User: How does this 94-residue minibinder sit on its target, thiosulfate sulfurtransferase like domain containing 1 from placental mammals?

Target: MAGGPFAPSSASTVSLPELRSLLTSGRARLFDVRSREEAAAGTIPGAVNIPVSELESALQMEPAAFQALYRAEKPKQEDENLVFFCQMGKRGFQATQLARRLGYTGARNYAGAYKEWFEKEG

Starting design: MRRRQIERLLRRFRRILDRNEGLERRMAQWVEDNGIEVPVPPDEENSEVGNLVFNFILLAVIMRHGSPEVRARFAGPYREIRALYEELERIRRQ

In silico complex, binder last:
């Protein structure tokens, strides 16, 4: 199938059905780039909260420091399906662009964002 | 009062998004796939207003940089969202 699902490796965005599939299979790492207060009020299961204002610094710090601060393993630049989302879409778009600029070519944007997740999954 | 005007405007925005399922994803994907750097607008006190402004900016970028085929694909949503953005700005100037 020549037109097979290159979406995970070549597509910059993730739809809700694909996100569900990735989460079920354990093939994605989710990053909630909302404020700490927003994430504390509810987030997508398994998401690591890294407010977008901290993201550039977070992706540039030593892995041990990242682990200490965010209590999760720092993603590697070659990792696939590093999915960023926020409340409405703006910060997730910003985060994805930033991550790609820093060499994280597997960064993807869940553009539907938490508003969609909450409406359809919550 | 301006708060109620903005809330009515945001209900129209939600209807546009509902009628255009996947629009936010398609806009973001096209801009990201084409490597276009988009200036991120300042935060808004009302995050949904911020989302409206951001959607307008993405559509404007697409209309500026897209091929005729791409521009035709997004022209409808662009006209609708632009109208809402212009109305938002009118309300803010009152």
């Amino acid at each position: 199938m020549a037109g097979g699902p290159f979406a995970p490796s070549s597509a910059s965005t993730v739809s809700l059905p694909e996100l569900r599939s990735l989460l079920t299979s354990g093939r994605a790492r989710l990053f909630d780039v909302r404020s700490r207060e927003e994430a504390a009020a509810g987030t997508i299961p398994g998401a690591v909260n890294i407010p977008v204002s901290e993201l550039e610094s977070a992706l540039q710090m030593e892995p041990a420091a990242f682990q200490a601060l965010y209590r999760a393993e720092k993603p590697k630049q070659e990792d696939e399906n590093l999915v960023f989302f926020c409340q409405m879409g703006k910060r997730g778009f910003q985060a994805t662009q930033l991550a790609r600029r820093l060499g994280y070519t597997g960064a993807r944007n869940y553009a539907g964002a938490y508003k969609e997740w909450f409406e359809k999954e919550g | 009062m301006r708060r109620r005007q903005i809330e009515r405007l945001l209900r129209r925005f939600r209807r546009i998004l509902d009628r255009n399922e996947g629009l936010e994803r398609r806009m973001a994907q096209w801009v990201e796939d084409n490597g276009i750097e988009v200036p991120v607008p300042p935060d808004e006190e009302n995050s949904e207003v911020g989302n409206l402004v951001f959607n307008f900016i993405l559509l404007a970028v697409i209309m500026r940089h897209g091929s005729p085929e791409v521009r035709a694909r997004f022209a409808g949503p662009y006209r609708e969202i632009r109208a809402l953005y212009e109305e938002l700005e009118r309300i803010r100037r009152q």

Expert: It uses its second and third helices and the loop between them. Binder residues A28, V31, E32, V38, F54 and L58 surround the target's F93. The loop lies against target K90, while helix 3 reaches target M88. Every structure and effect here is computed, not measured, with outcomes drawn from comparisons of predicted interfaces.

User: What does the first trial, E32L, do?

Expert: E32, in helix 2, hydrogen-bonds to target S12 and N109 and rests against S12 and F93. With leucine, predicted affinity increases greatly, and the mutation is kept. L32 gives up those bonds but touches target S12, F93, T96 and Q97, while binder E37 gains contacts with Q97 and R101. A nonpolar side chain probably suits the space beside the F93 ring better than a charge does.

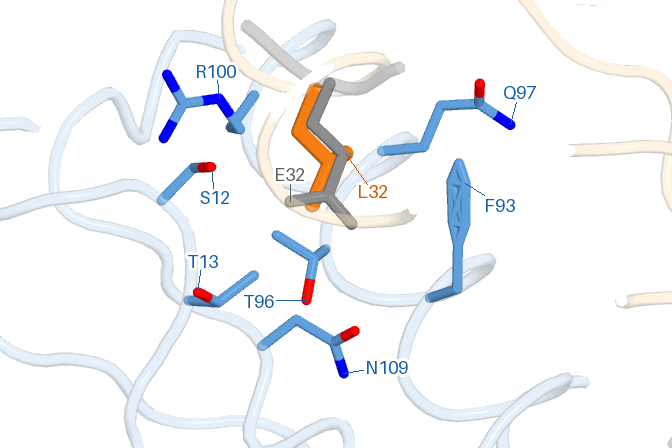
E32L, with the old side chain gray, the new one orange, and target residues including S12, F93 and Q97 blue. Dashes in these pictures mark polar contacts in a single prediction; the text counts only contacts that most of the models share.

User: What about L32N at the same spot?

Expert: This replaces the leucine lying against target S12, F93, T96 and Q97. The variant is expected to be a much weaker binder, so L32 stays. Asparagine retains only the F93 contact, and although similar in size, it is likely too polar for this patch.

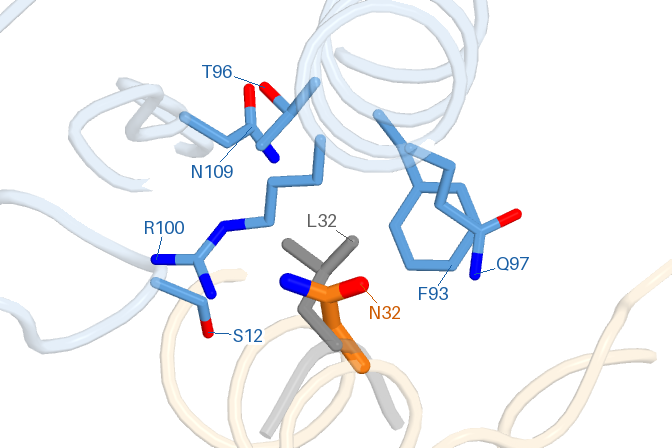
L32N among target S12, F93, T96 and Q97.

User: And E24D together with D33L?

Expert: In helix 2, E24 forms a salt bridge with target K115, and D33 hydrogen-bonds to target S12. The pair is predicted to weaken binding sharply and is dropped. D24 now touches target A111, and L33 merely leans on S12. Losing either polar interaction could be responsible.

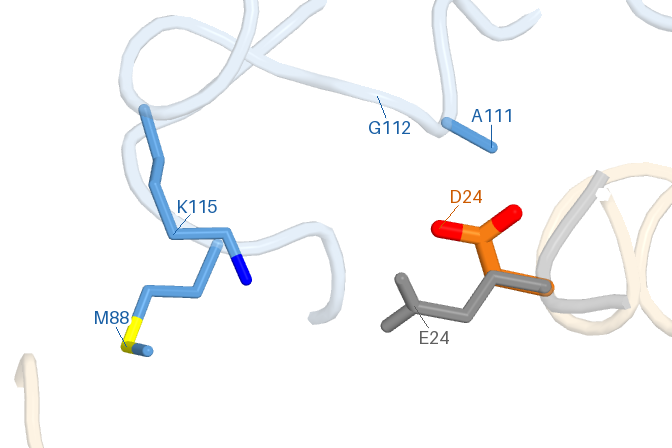
E24D near target A111 and K115.

User: How does L58Y fare?

Expert: L58, in helix 3, sits against target F93. Predicted affinity decreases steeply with tyrosine, so leucine remains. Y58 still touches F93, and the contacts do not explain the drop, though the larger, more polar side chain may fit poorly.

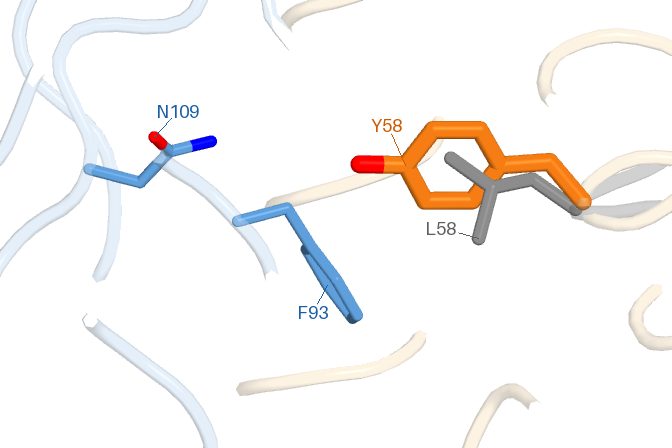
L58Y beside target F93 and N109.

User: What happens in the loop with I36V and E37P?

Expert: I36 only grazes target Q97, while E37 lies against it and forms a salt bridge with target R101. This design is expected to be a weaker binder and is set aside. Both new residues just brush Q97. The salt bridge goes, as do backbone hydrogen bonds from binder V38 to Q97 and binder P41 to K90, perhaps because the loop changes shape.

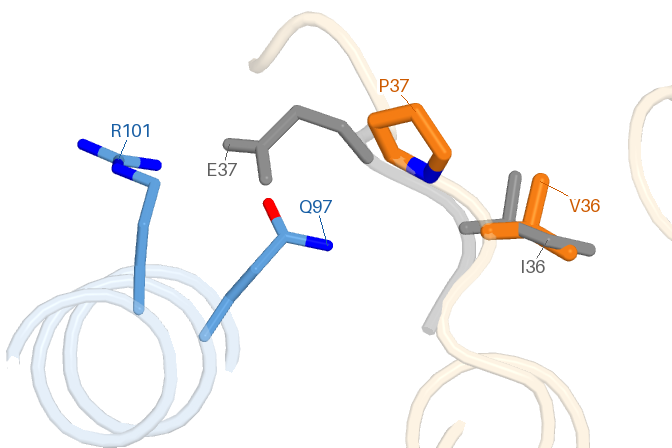
I36V and E37P with target Q97 and R101.

User: What about V40M, further along the loop?

Expert: V40 contacts target K90 and Q94. Methionine leaves predicted affinity about the same and is not adopted. M40 touches target F93 and Q94 and makes a backbone hydrogen bond to Q94, which may offset its lost contact with K90.

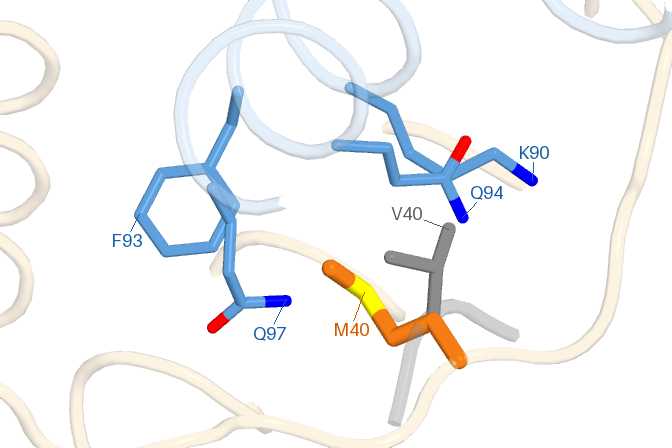
V40M among target K90, F93 and Q94.

User: And F54L?

Expert: F54, in helix 3, rests on target K90 and F93. The variant is expected to bind about equally well, and F54 stays. Leucine reaches the same two residues, suggesting that nonpolar bulk is enough here without an aromatic ring.

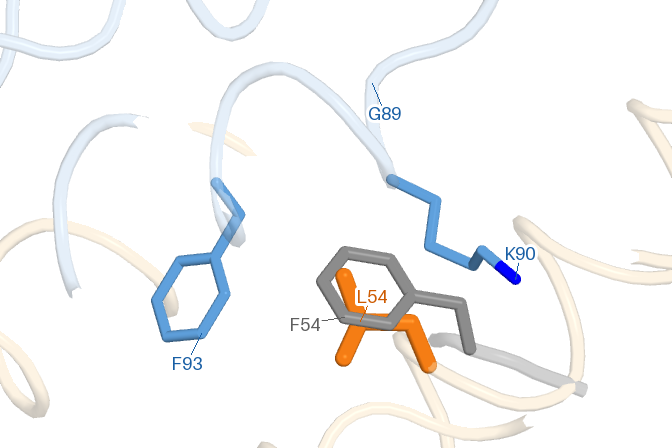
F54L against target G89, K90 and F93.

User: What do R25N and E37F do together?

Expert: R25, in helix 2, lies along target T13 and S15, while E37 touches target Q97 and pairs with R101. Predicted affinity decreases, so neither mutation is kept. N25 hydrogen-bonds to target T13 and the V14 backbone, and F37 keeps only the Q97 contact. The new bonds apparently fail to make up for the lost arginine packing and salt bridge.

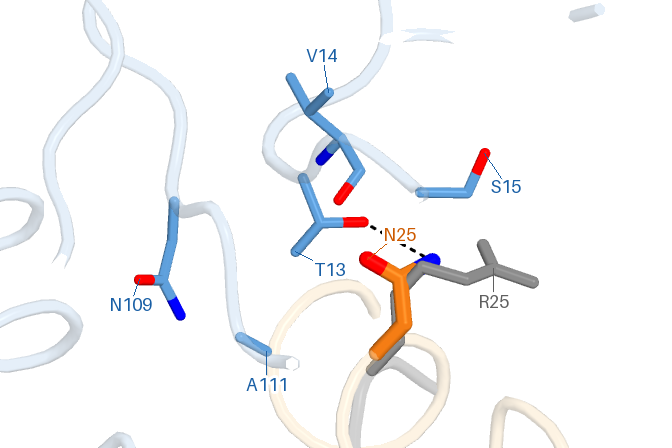
R25N near target T13, V14 and S15.

User: How about S47E?

Expert: S47, in helix 3, hardly reaches target M88. Glutamate is predicted to strengthen binding, and it joins L32 in the best design so far. E47 lies against target Q87 and M88 and forms a salt bridge with R91. These gains likely outweigh repulsion from the target's nearby E38.

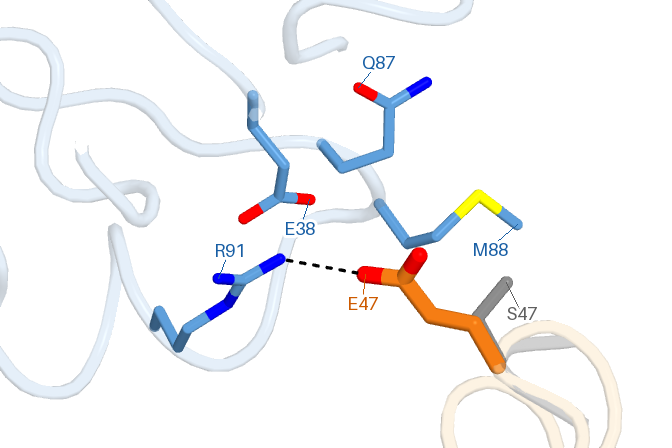
S47E with target E38, Q87, M88 and R91.

User: What does P41D change?

Expert: Loop residue P41 touches target K90 and hydrogen-bonds to it through the backbone. Predicted affinity is essentially unchanged, and proline stays. D41 preserves that bond, though binder P42 and D43 lose their links to K90. A new negative charge near the lysine may compensate.

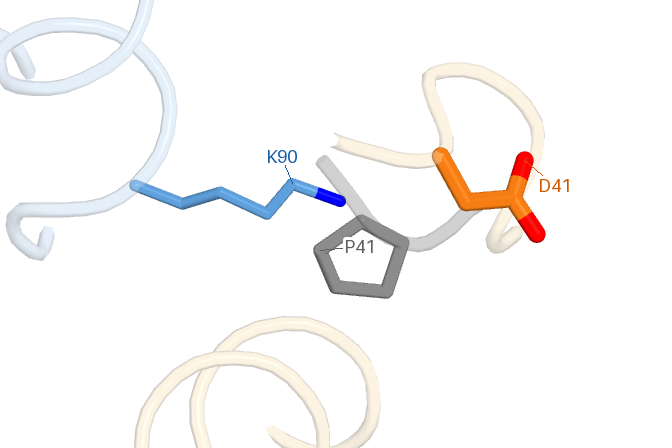
P41D beside target K90.

User: What if E37K reverses a charge?

Expert: E37 has its contact with target Q97 and its salt bridge to R101. Little change in binding is predicted, and the mutation is left out. K37 loses both interactions and puts a positive charge near R101, which suggests that this bridge contributes little.

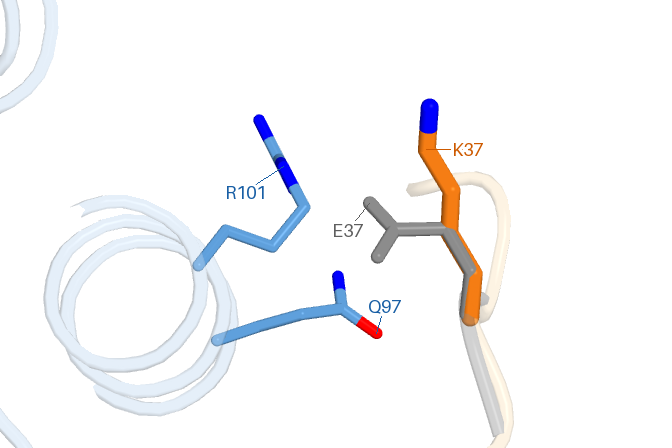
E37K near target Q97 and R101.

User: And V40T?

Expert: Valine here sits against target K90 and Q94. The threonine variant is expected to be a comparable binder, so V40 remains. T40 touches only Q94, and binder P42 loses its backbone bond to K90. The loop seems to tolerate shedding some of its K90 contacts.

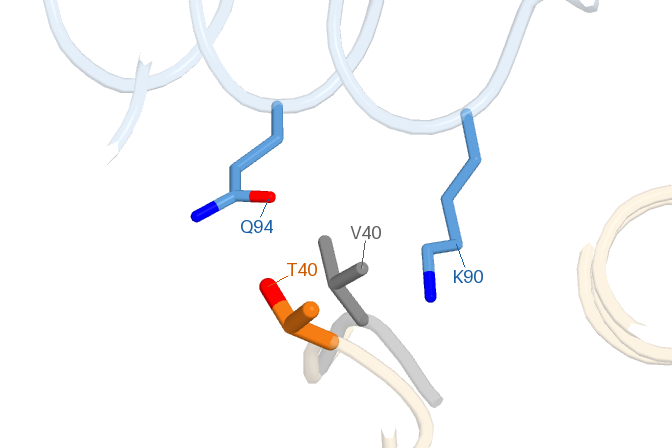
V40T with target K90 and Q94.

User: What comes of R25S with E47H?

Expert: R25 contacts target T13, S15 and A111, while E47 touches target Q87 and M88 and pairs with R91. Together the mutations are predicted to weaken binding, and both are discarded. S25 hydrogen-bonds to T13, and H47 only skims target E38, M88 and R91. Both positions lose packing and the salt bridge disappears, so either mutation could carry the cost.

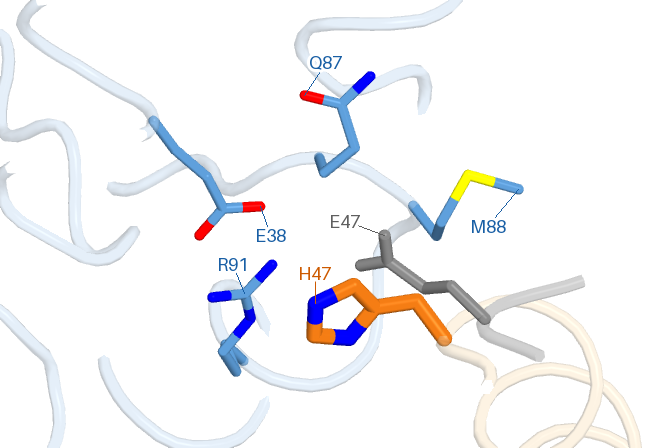
E47H among target E38, M88 and R91.

User: How does L32D compare?

Expert: L32 nestles among target S12, F93, T96 and Q97. With aspartate, predicted affinity decreases greatly, so leucine is retained. D32 touches S12 and hydrogen-bonds to Q97 but leaves F93, and the binder's loop loses backbone bonds to Q97 and K90. Glutamate, asparagine and aspartate all trail leucine, pointing to a need for nonpolar packing.

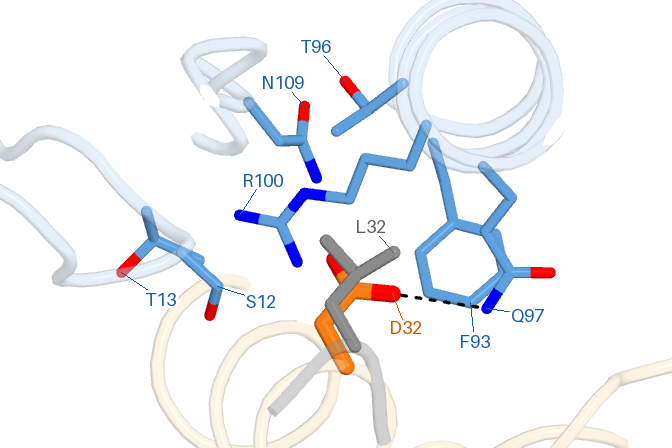
L32D with target S12, F93, T96 and Q97.

User: What about E24W plus F54Y?

Expert: E24 pairs with target K115, and F54 lies on target K90 and F93. The result is expected to be a far weaker binder and is not carried forward. W24 trades the salt bridge for contacts with target G89, K90, F93 and A111, while Y54 keeps the same partners. Two enlarged side chains may crowd one patch, but their effects cannot be separated.

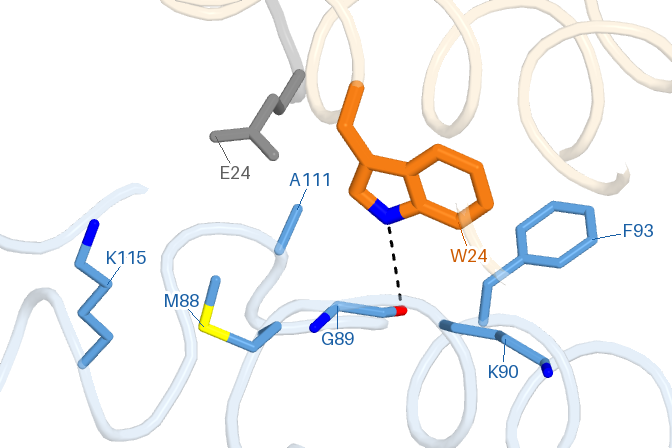
E24W near target G89, K90, F93, A111 and K115.

User: And E24Q plus V40L?

Expert: E24 again starts with its bridge to target K115, and V40 touches target K90 and Q94. Predicted affinity increases, so both mutations enter the best design so far. Q24 exchanges the bridge for hydrogen bonds to the backbone of target M88 and A111, and L40 adds a contact with target F93. The amide's bonding, the leucine's longer reach or both could account for the gain.

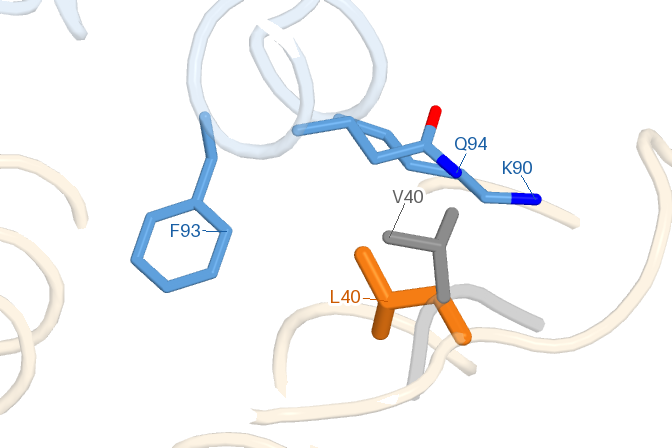
V40L against target K90, F93 and Q94.

User: What does Q24H do from there?

Expert: Q24 bonds to the target backbone at M88 and A111. Histidine is predicted to weaken binding, so glutamine stays. H24 scarcely meets either residue, and binder E48 loses contact with M88. The rigid ring probably cannot place its polar atoms where the flexible amide does.

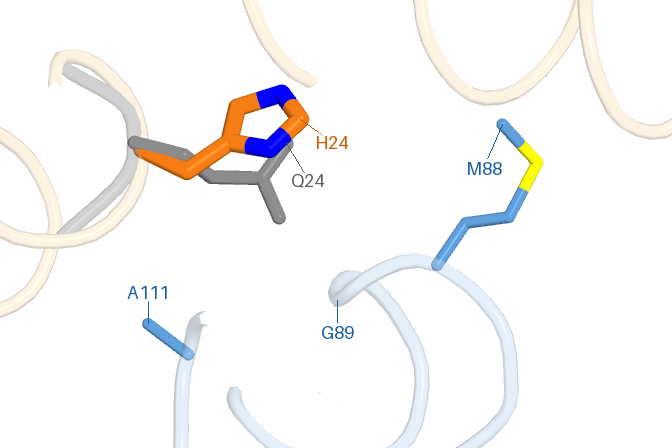
Q24H beside target M88, G89 and A111.

User: How about Q29E?

Expert: Q29, in helix 2, touches and hydrogen-bonds to target T13, and its backbone bonds to target S12. Predicted affinity holds about level, and Q29 remains. Glutamate makes the same contacts, plausibly because it has nearly the same shape and can also accept a hydrogen bond.

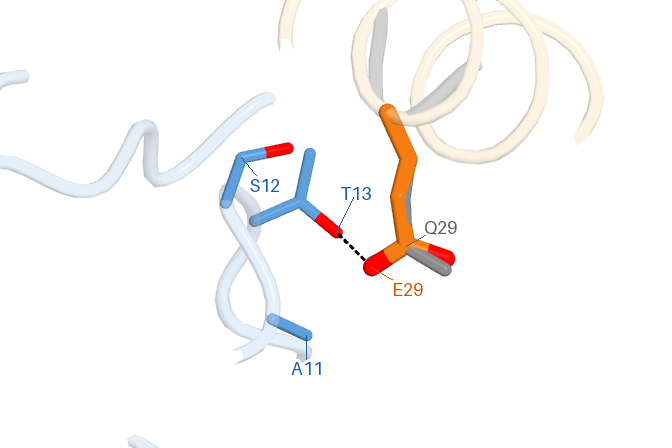
Q29E with target A11, S12 and T13.

User: And E37H?

Expert: E37 still rests on target Q97 and pairs with R101. The variant is expected to bind much as before and is not adopted. H37 makes just a hydrogen bond to R101, another sign that the salt bridge is dispensable.

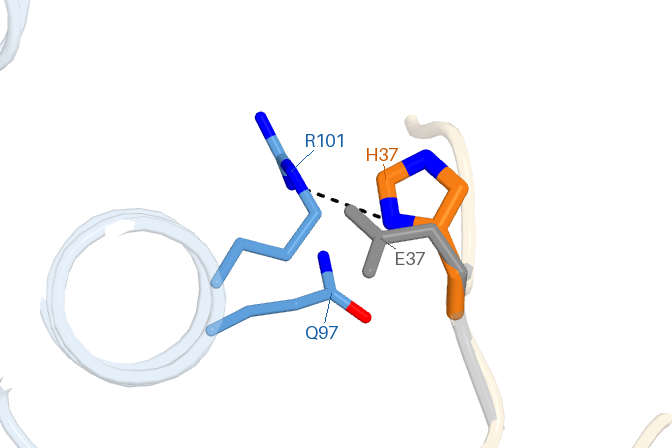
E37H near target Q97 and R101.

User: Which design is best overall?

Expert: The one carrying E24Q, E32L, V40L and S47E. It is expected to be a much stronger binder than the start, and its interface is predicted with confidence.

Final design: MRRRQIERLLRRFRRILDRNEGLQRRMAQWVLDNGIEVPLPPDEENEEVGNLVFNFILLAVIMRHGSPEVRARFAGPYREIRALYEELERIRRQ

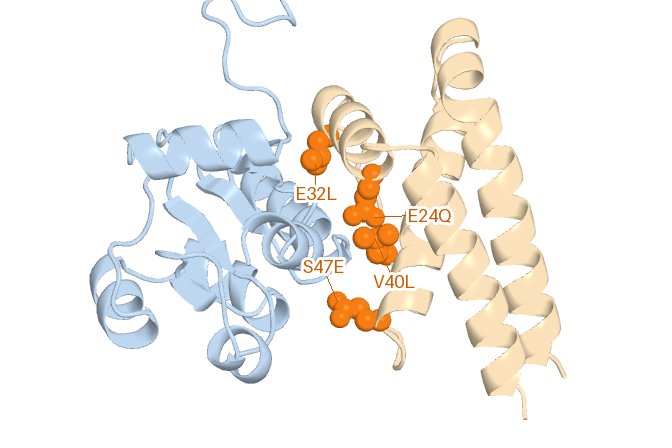
The final complex, with the target pale blue, the binder pale orange and the side chains that differ from the start as orange spheres.

User: So what does this target want from a binder?

Expert: Above all, the predictions favor a well-fitted nonpolar cluster around target F93. Leucine at binder position 32 is the clearest case, and leucine is strongly preferred to tyrosine at 58. Position 54 accepts phenylalanine or leucine, and 40 tolerates several side chains.

Around that cluster, they favor polar side chains long enough to reach a partner. Glutamate at 47 reaches target R91, and glutamine at 24 reaches the target backbone, though its gain over glutamate comes only alongside L40. Binder R25 and D33 seem worth keeping, on the evidence of paired mutations alone, while positions 29, 37 and 41 allow some variation.

The predictions argue against acidic or amide side chains at 32, tyrosine at 58 and histidine at 24. Less certainly, they also disfavor crowding bigger rings into 24 and 54 together, and putting proline at 37.